# Mutations in a minibinder against a Nitrosopumilales DUF5615 domain-containing protein

Target sequence: MSDIEFLIDENILGLDRFLDGYEIKYRKIGDPDCPKRGSKDPEVAKFAQKNKLVVLTNDDKLTKQCDLLDVEYLFMDLRDFAKKVNEYSKSH

Starting binder sequence: SLEEELMRLREKYRDILEKYGLFYFLIILADVPGMVERMRRVFSPEDFEVIREAYLEFRAVVREMRREEANQ

The predicted pose of the binder on its target:
Amino acid sequence: MSDIEFLIDENILGLDRFLDGYEIKYRKIGDPDCPKRGSKDPEVAKFAQKNKLVVLTNDDKLTKQCDLLDVEYLFMDLRDFAKKVNEYSKSH
Amino acid sequence: SLEEELMRLREKYRDILEKYGLFYFLIILADVPGMVERMRRVFSPEDFEVIREAYLEFRAVVREMRREEANQ
Repeated sequence: MSDIEFLIDENILGLDRFLDGYEIKYRKIGDPDCPKRGSKDPEVAKFAQKNKLVVLTNDDKLTKQCDLLDVEYLFMDLRDFAKKVNEYSKSH
Repeated sequence: SLEEELMRLREKYRDILEKYGLFYFLIILADVPGMVERMRRVFSPEDFEVIREAYLEFRAVVREMRREEANQ
């Protein structure tokens, strides 16, 4: 399906302006008709399930709940970035 | 009270609930068909055994809470 819509999780809301450079459909936590900021993870996952949204998140606990509800997601793994920080620290 | 029982369960399963952030999940989605089978696939065997017990205990309390609401 070429008609995929994404849901940007609260912790990575700044992603929106980078997605605006592409033809990507998305909503974000805090938008009208979306869960408000501070919503619990199961509320976010249920909303995505109901609206058939693909969740964008850096929260591994939310990904487990998405798995339990058959909600698709893309996970930004901060451990990968932490490895880059560590390597920089060791070489400088 | 049933609210006190939820708090007792939160403490009883504190470690596993905090590890995966499951407290509100088990309250909101306590009675979803097939949830135990989904949990078996998602969690390690060791964690699954504990989560299954927690899920069943939370489900019993949430079912009773919803029964009381329906009788108002």

The site on this DUF5615 domain-containing protein is mostly helical. Target P42, L68 and L69 offer nonpolar surface amid the polar side chains of E43, K46, D60, K61, K64, Q65 and D67, while K40 and D70 lie in loops. The 72-residue binder meets the site with the end of helix 1, helices 2 and 3, and adjoining loops.

All structures and effects described here are computational predictions, scored at the interface rather than measured. Each mutant is compared with the parent sequence, the best design up to that point.

## Y20→W + I28→M + M39→I

This mutant is predicted to bind better than the starting design. In binder helix 1, W20 keeps the contact that tyrosine makes with target K64 and adds a backbone hydrogen bond to target Q65. Its broad indole ring plausibly suits the aliphatic stem of a lysine. In helix 2, M28 reaches target E43 as well as P42, whereas I39 in helix 3 only grazes target L68, which methionine contacts more fully.

Elsewhere, binder F25 gains target L69 and binder V42 gains target K64, while binder L29 loses target K46 and binder M35 recedes from target L68. The improvement cannot be assigned to one mutation, and all three enter the parent sequence.

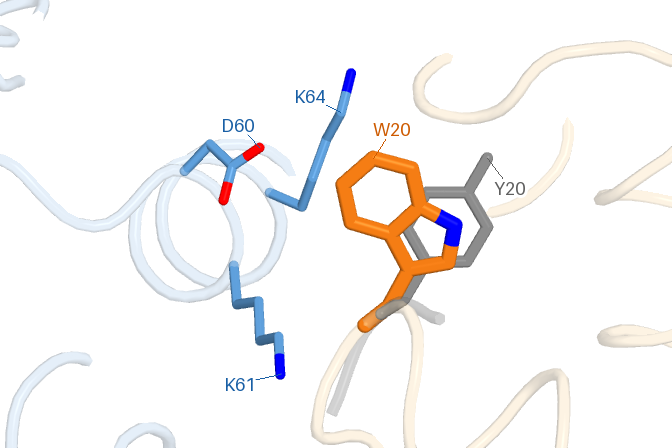
Y20→W beside target D60, K61 and K64, with the old side chain in gray, the new one in orange and target residues in blue. The close-ups each come from a single predicted structure, whose polar contacts are dashed; only those that persist from model to model count as bonds in the text.

## L29→F

Phenylalanine at this helix 2 position is superior by the score. Leucine rests against target L69 alone, whereas F29 spans both L69 and K46. The larger ring probably buries more nonpolar surface by reaching from the target leucine to the lysine's hydrocarbon segment. F29 is carried forward.

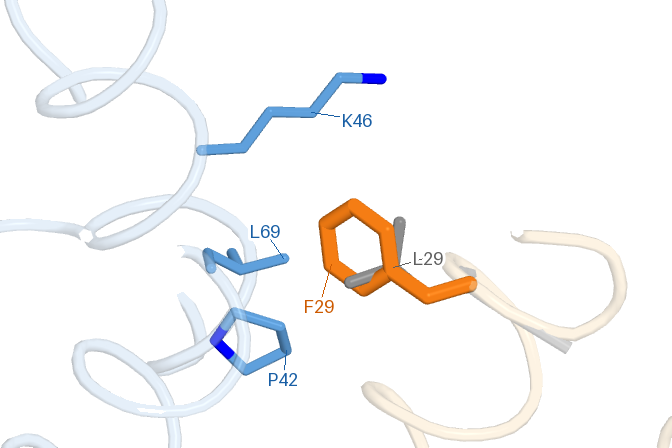
L29→F with target P42, K46 and L69.

## F25→Y + R38→Y + I39→M

The combination is far inferior by the score, and the prediction gives no reliable placement of the binder. In the parent sequence, binder F25 sits among target P42, Q65, L68 and L69, where an added hydroxyl might be hard to accommodate. Binder R38, in helix 3, forms a salt bridge with target D70 and a hydrogen bond to the backbone of target L68, and tyrosine cannot supply its charge. I39→M restores a starting residue. With no dependable structure, these explanations remain conjecture, and the parent sequence stays.

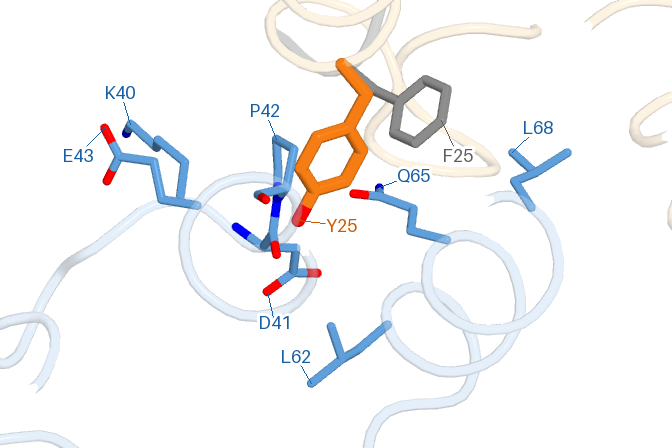
F25→Y laid onto the earlier design's pose, among target K40, D41, P42, E43, L62, Q65 and L68.

## W20→Y + G21→D + F25→L

Predicted binding is worse with these mutations. Binder Y20 retains target K64 but lacks tryptophan's contact with K61 and its backbone hydrogen bond to Q65. In the following binder loop, D21 gives up glycine's backbone hydrogen bond to target Q65 and brings a negative charge near target D41, which is probably repulsive. The smaller binder L25 no longer reaches target L69.

The backbone hydrogen bond from binder E18 to target K61 also disappears. New contacts of binder F29, V32 and R41 with target P42, L69 and the D67 backbone, respectively, apparently fail to compensate. None of the mutations is kept.

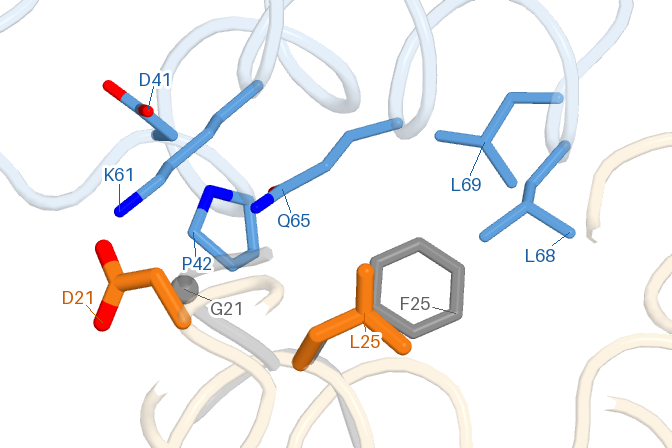
F25→L and G21→D with target D41, P42, K61, Q65, L68 and L69.

## E18→D + Y24→D + F58→I

Together these mutations are predicted to bind better. Binder D24, in helix 2, stays against target K40 as tyrosine does and adds a salt bridge to it. D18 preserves the backbone hydrogen bond to target K61, and position 58, in binder helix 4, has no persistent target contact with either side chain. Binder F29 also picks up target P42. The new charge pair is a plausible source of the gain, although no mutant isolates it. All three mutations join the parent sequence.

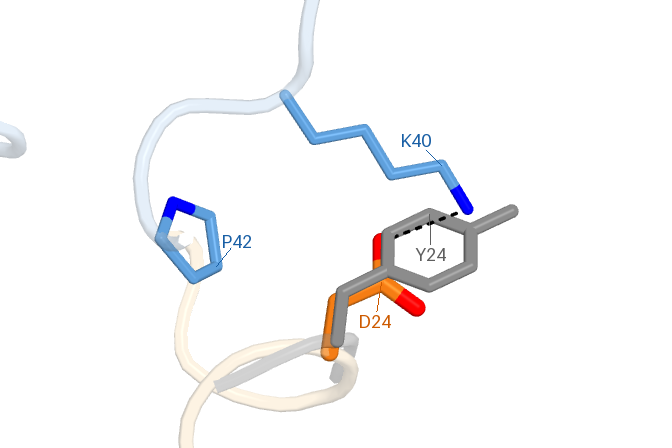
Y24→D with target K40 and P42.

## M28→H

Histidine here is inferior by the score and is not adopted. Both binder side chains lie against target P42, so the contacts do not explain the difference. Flexible, nonpolar methionine may simply fit the proline ring better than a rigid, more polar imidazole.

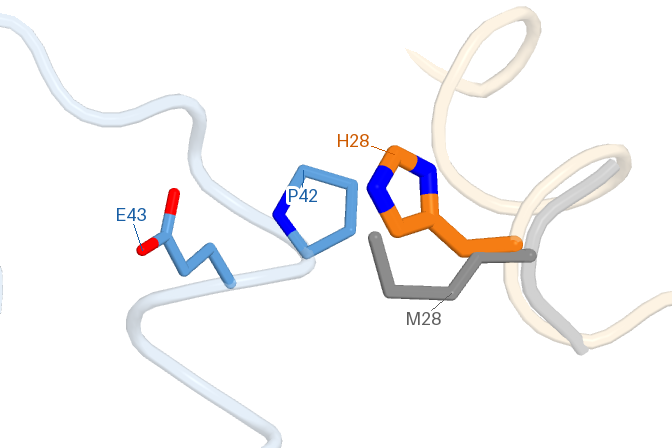
M28→H with target P42 and E43.

## D18→W + D24→E + R38→M

This mutant is predicted to bind far worse, and its position on the target is uncertain. Methionine at binder position 38 can form neither arginine's salt bridge to target D70 nor its side-chain hydrogen bond to the target L68 backbone. Binder E24 keeps the charge that pairs with target K40 but on a longer side chain, and W18 adds bulk near target K61. Their separate effects are unresolved, and the parent sequence is unchanged.

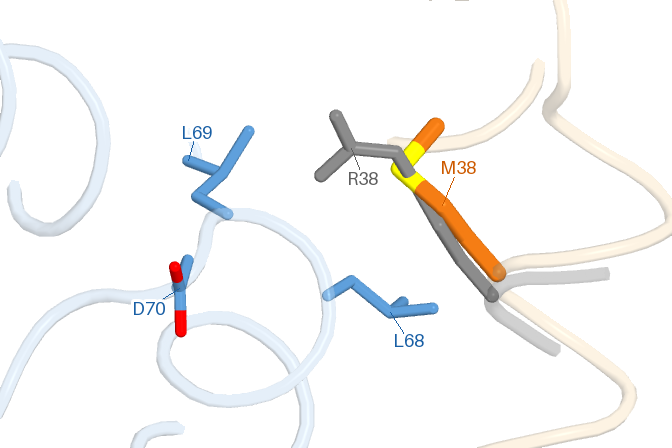
R38→M with target L68, L69 and D70.

## W20→Y + D24→L + R38→Y

The score for this set is far inferior, with no trustworthy bound arrangement. Binder L24 cannot pair electrostatically with target K40, and binder Y38 cannot do so with target D70. Y20 also shrinks the ring that lies beside target K64. Removing charge pairs at both ends of the site could account for the result, although no single mutation can be blamed. The set is discarded.

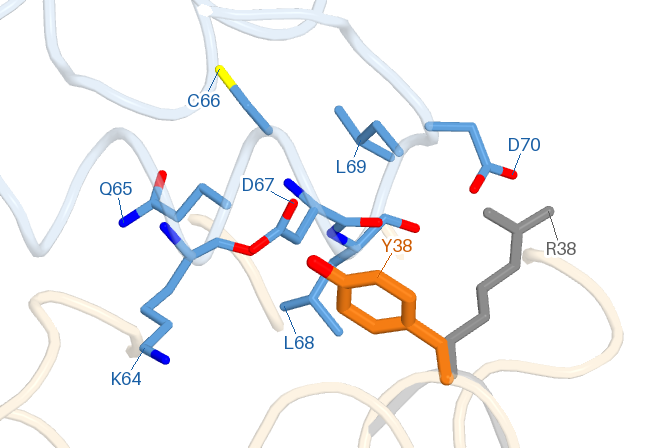
R38→Y laid onto the earlier design's pose, beside target K64, Q65, C66, D67, L68, L69 and D70.

## K19→S + F25→M + R41→S

Binding is predicted to be far worse, and the mutant does not settle into a credible complex. In the parent sequence, binder K19 only brushes target K61, but R41 in helix 3 forms a further salt bridge to target D70, which serine cannot make. Binder M25 remains nonpolar yet lacks the flat ring that covers target P42, Q65, L68 and L69. Either loss could matter, and the parent sequence is retained.

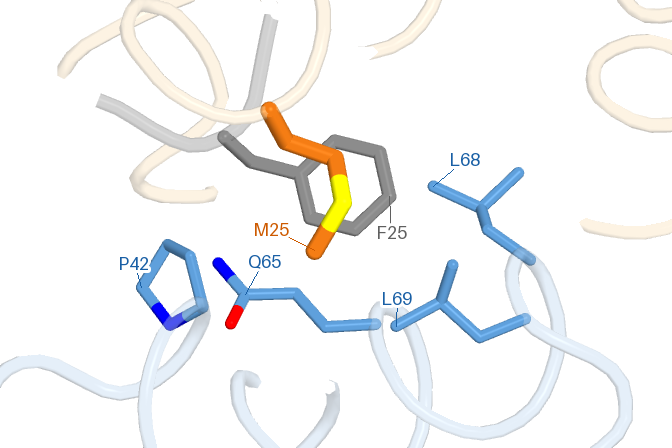
F25→M among target P42, Q65, L68 and L69.

## M35→F

The mutant is inferior by the score. At this helix 3 position, methionine and phenylalanine both make only marginal contact with target L68, so the ring adds no evident interaction. Meanwhile binder F29 loses target P42, which suggests that the bulkier residue disturbs nearby packing. M35 stays.

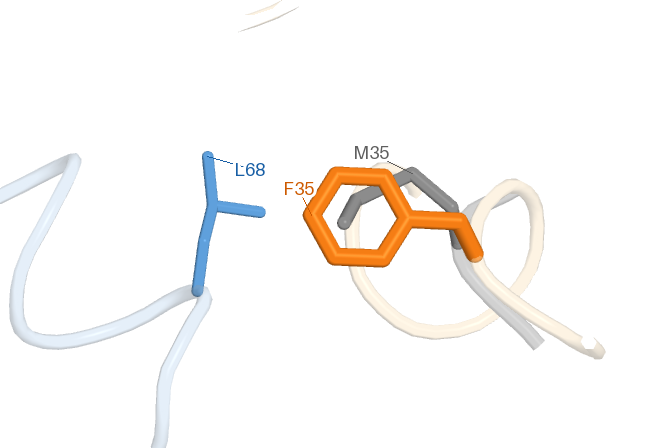
M35→F beside target L68.

## F43→G

Glycine at this position is predicted to bind far worse. Binder F43, in the loop after helix 3, lies against target K64 and L68, and G43 makes no lasting contact with the target. Removing the ring probably uncovers nonpolar surface on both target residues and may also loosen the loop. F43 is kept.

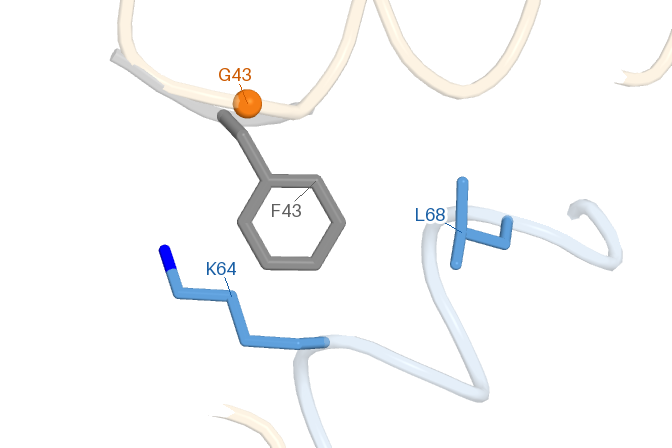
F43→G with target K64 and L68.

## L22→Y

By the score, tyrosine is far inferior to leucine at this helix 2 position. Binder L22 just skims target Q65 and L68, whereas Y22 presses against both and reaches target K64. Binder F29, however, loses target P42. The larger side chain may shift the seating of helix 2, so that more contact locally means a poorer fit overall. The parent sequence keeps L22.

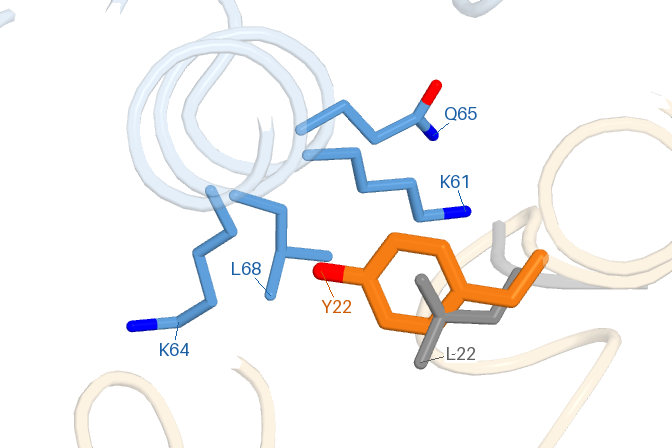
L22→Y with target K61, K64, Q65 and L68.

## D18→N + W20→H + V42→A

These mutations give worse predicted binding. Binder N18 maintains the backbone hydrogen bond to target K61. H20 only grazes target K61 and Q65, without tryptophan's packing against K64 or its backbone hydrogen bond to Q65. In helix 3, A42 makes a backbone hydrogen bond to target K64 but loses valine's side-chain contacts with K64, D67 and L68. The salt bridge from binder R41 to target D70 is lost too. Reduced coverage of this target helix is a likely cause, and the mutant is set aside.

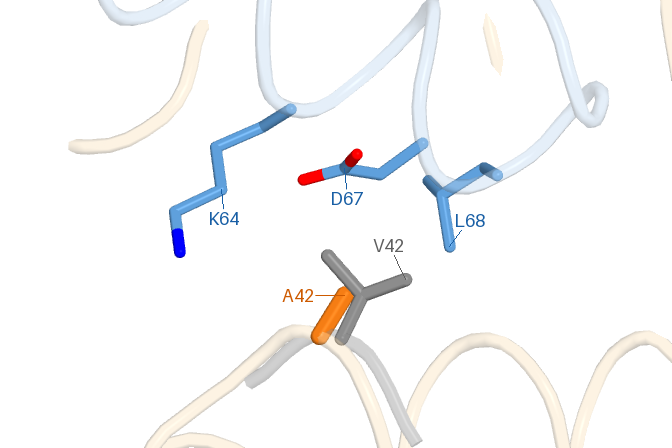
V42→A with target K64, D67 and L68.

## F25→V + I39→H + V42→I

This combination is far inferior by the score and cannot be placed on the target with assurance. Binder V25 is much shorter than the phenylalanine that spans target P42 and L69. H39 puts a polar ring near target L68, and I42 enlarges a side chain already against target K64, D67 and L68. The contributions cannot be separated here, and none is carried forward.

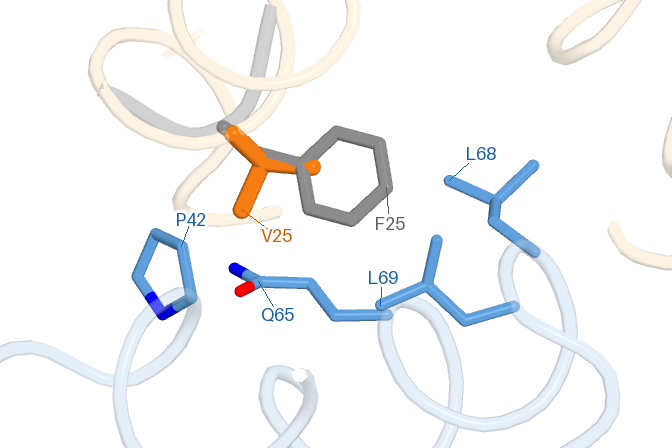
F25→V laid onto the earlier design's pose, with target P42, Q65, L68 and L69.

## F25→V

On its own, this mutation is predicted to bind far worse. Binder V25 still meets target P42 and Q65 but falls short of L68 and L69. Binder F29 gains contact with target L68, while binder G21 loses its backbone hydrogen bond to target Q65. This result isolates position 25 and suggests that the phenylalanine ring is needed to bridge the nonpolar patch, in line with the mutants containing tyrosine, leucine or methionine there. F25 remains.

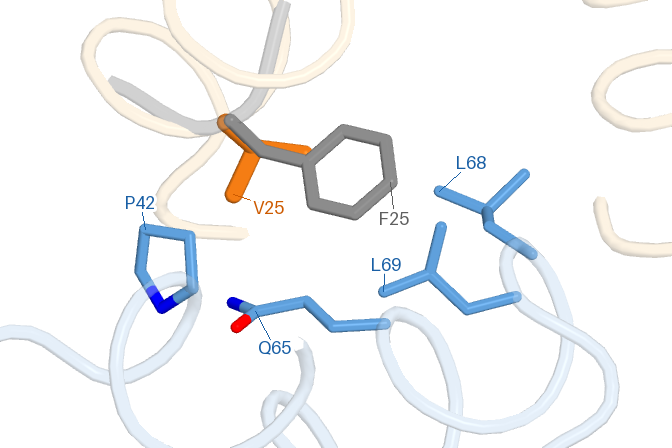
F25→V with target P42, Q65, L68 and L69.

## L22→I + R38→D + V42→I

The mutant scores as far inferior to the parent sequence. Binder D38 loses the salt bridge to target D70 and the hydrogen bond to the target L68 backbone, leaving only slight contact with L68. The binder R41 salt bridge to D70 also disappears, as does the contact between binder F29 and target P42. Binder I22 rests against target Q65, and I42 keeps valine's partners. Charge reversal beside an acidic target residue is the most plausible cause, though it is not tested alone. The mutations are not adopted.

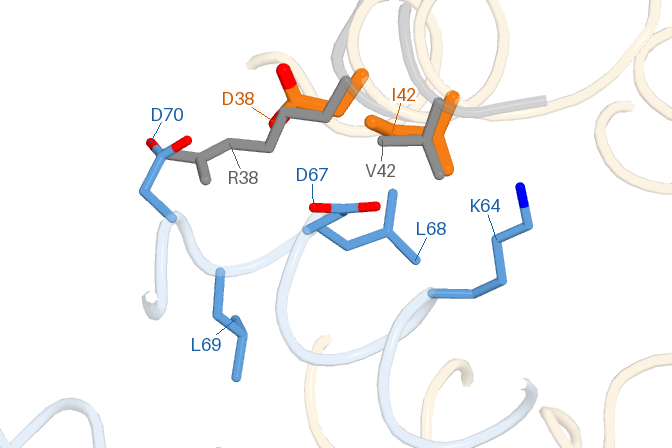
V42→I and R38→D with target K64, D67, L68, L69 and D70.

## The resulting design and what the target favors

The best design carries E18→D + Y20→W + Y24→D + I28→M + L29→F + M39→I + F58→I. It is predicted to bind far better than the starting design, with a confidently modelled interface.

Final binder sequence: SLEEELMRLREKYRDILDKWGLFDFLIMFADVPGMVERIRRVFSPEDFEVIREAYLEIRAVVREMRREEANQ

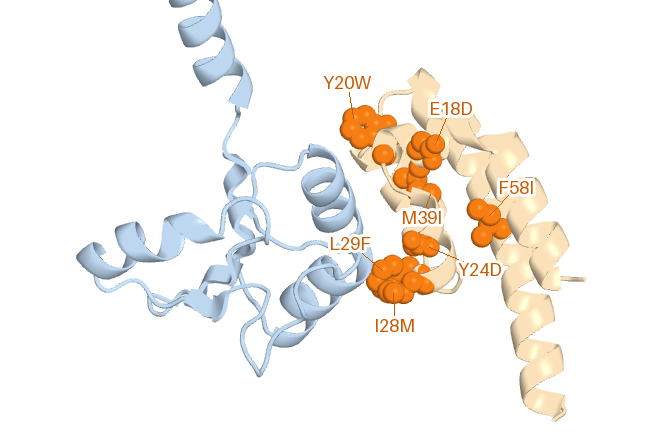
The whole final complex, with the target in pale blue, the binder in pale orange and side chains that differ from the start as orange spheres.

The predictions favor nonpolar side chains over target P42, L68 and L69 and the stems of K46 and K64. Phenylalanine at binder positions 25, 29 and 43 has the clearest support, each from a single mutation, and methionine is preferred to histidine at position 28. Binder W20 and V42 complete the cover of target K64, though both are tested only in combinations.

Around this core, the predictions favor complementary charges: an acidic residue at binder position 24 facing target K40, and arginines at 38 and 41 facing target D70. Every mutant that replaces R38 scores far worse, although each carries other mutations. Backbone hydrogen bonds link binder D18 to target K61, and binder W20 and G21 to target Q65.

The predictions disfavor shrinking binder F25 or F43 and placing aromatic rings at binder positions 22 or 35. Less directly, they argue against an acidic residue at binder position 21, near target D41, or at position 38, near target D70.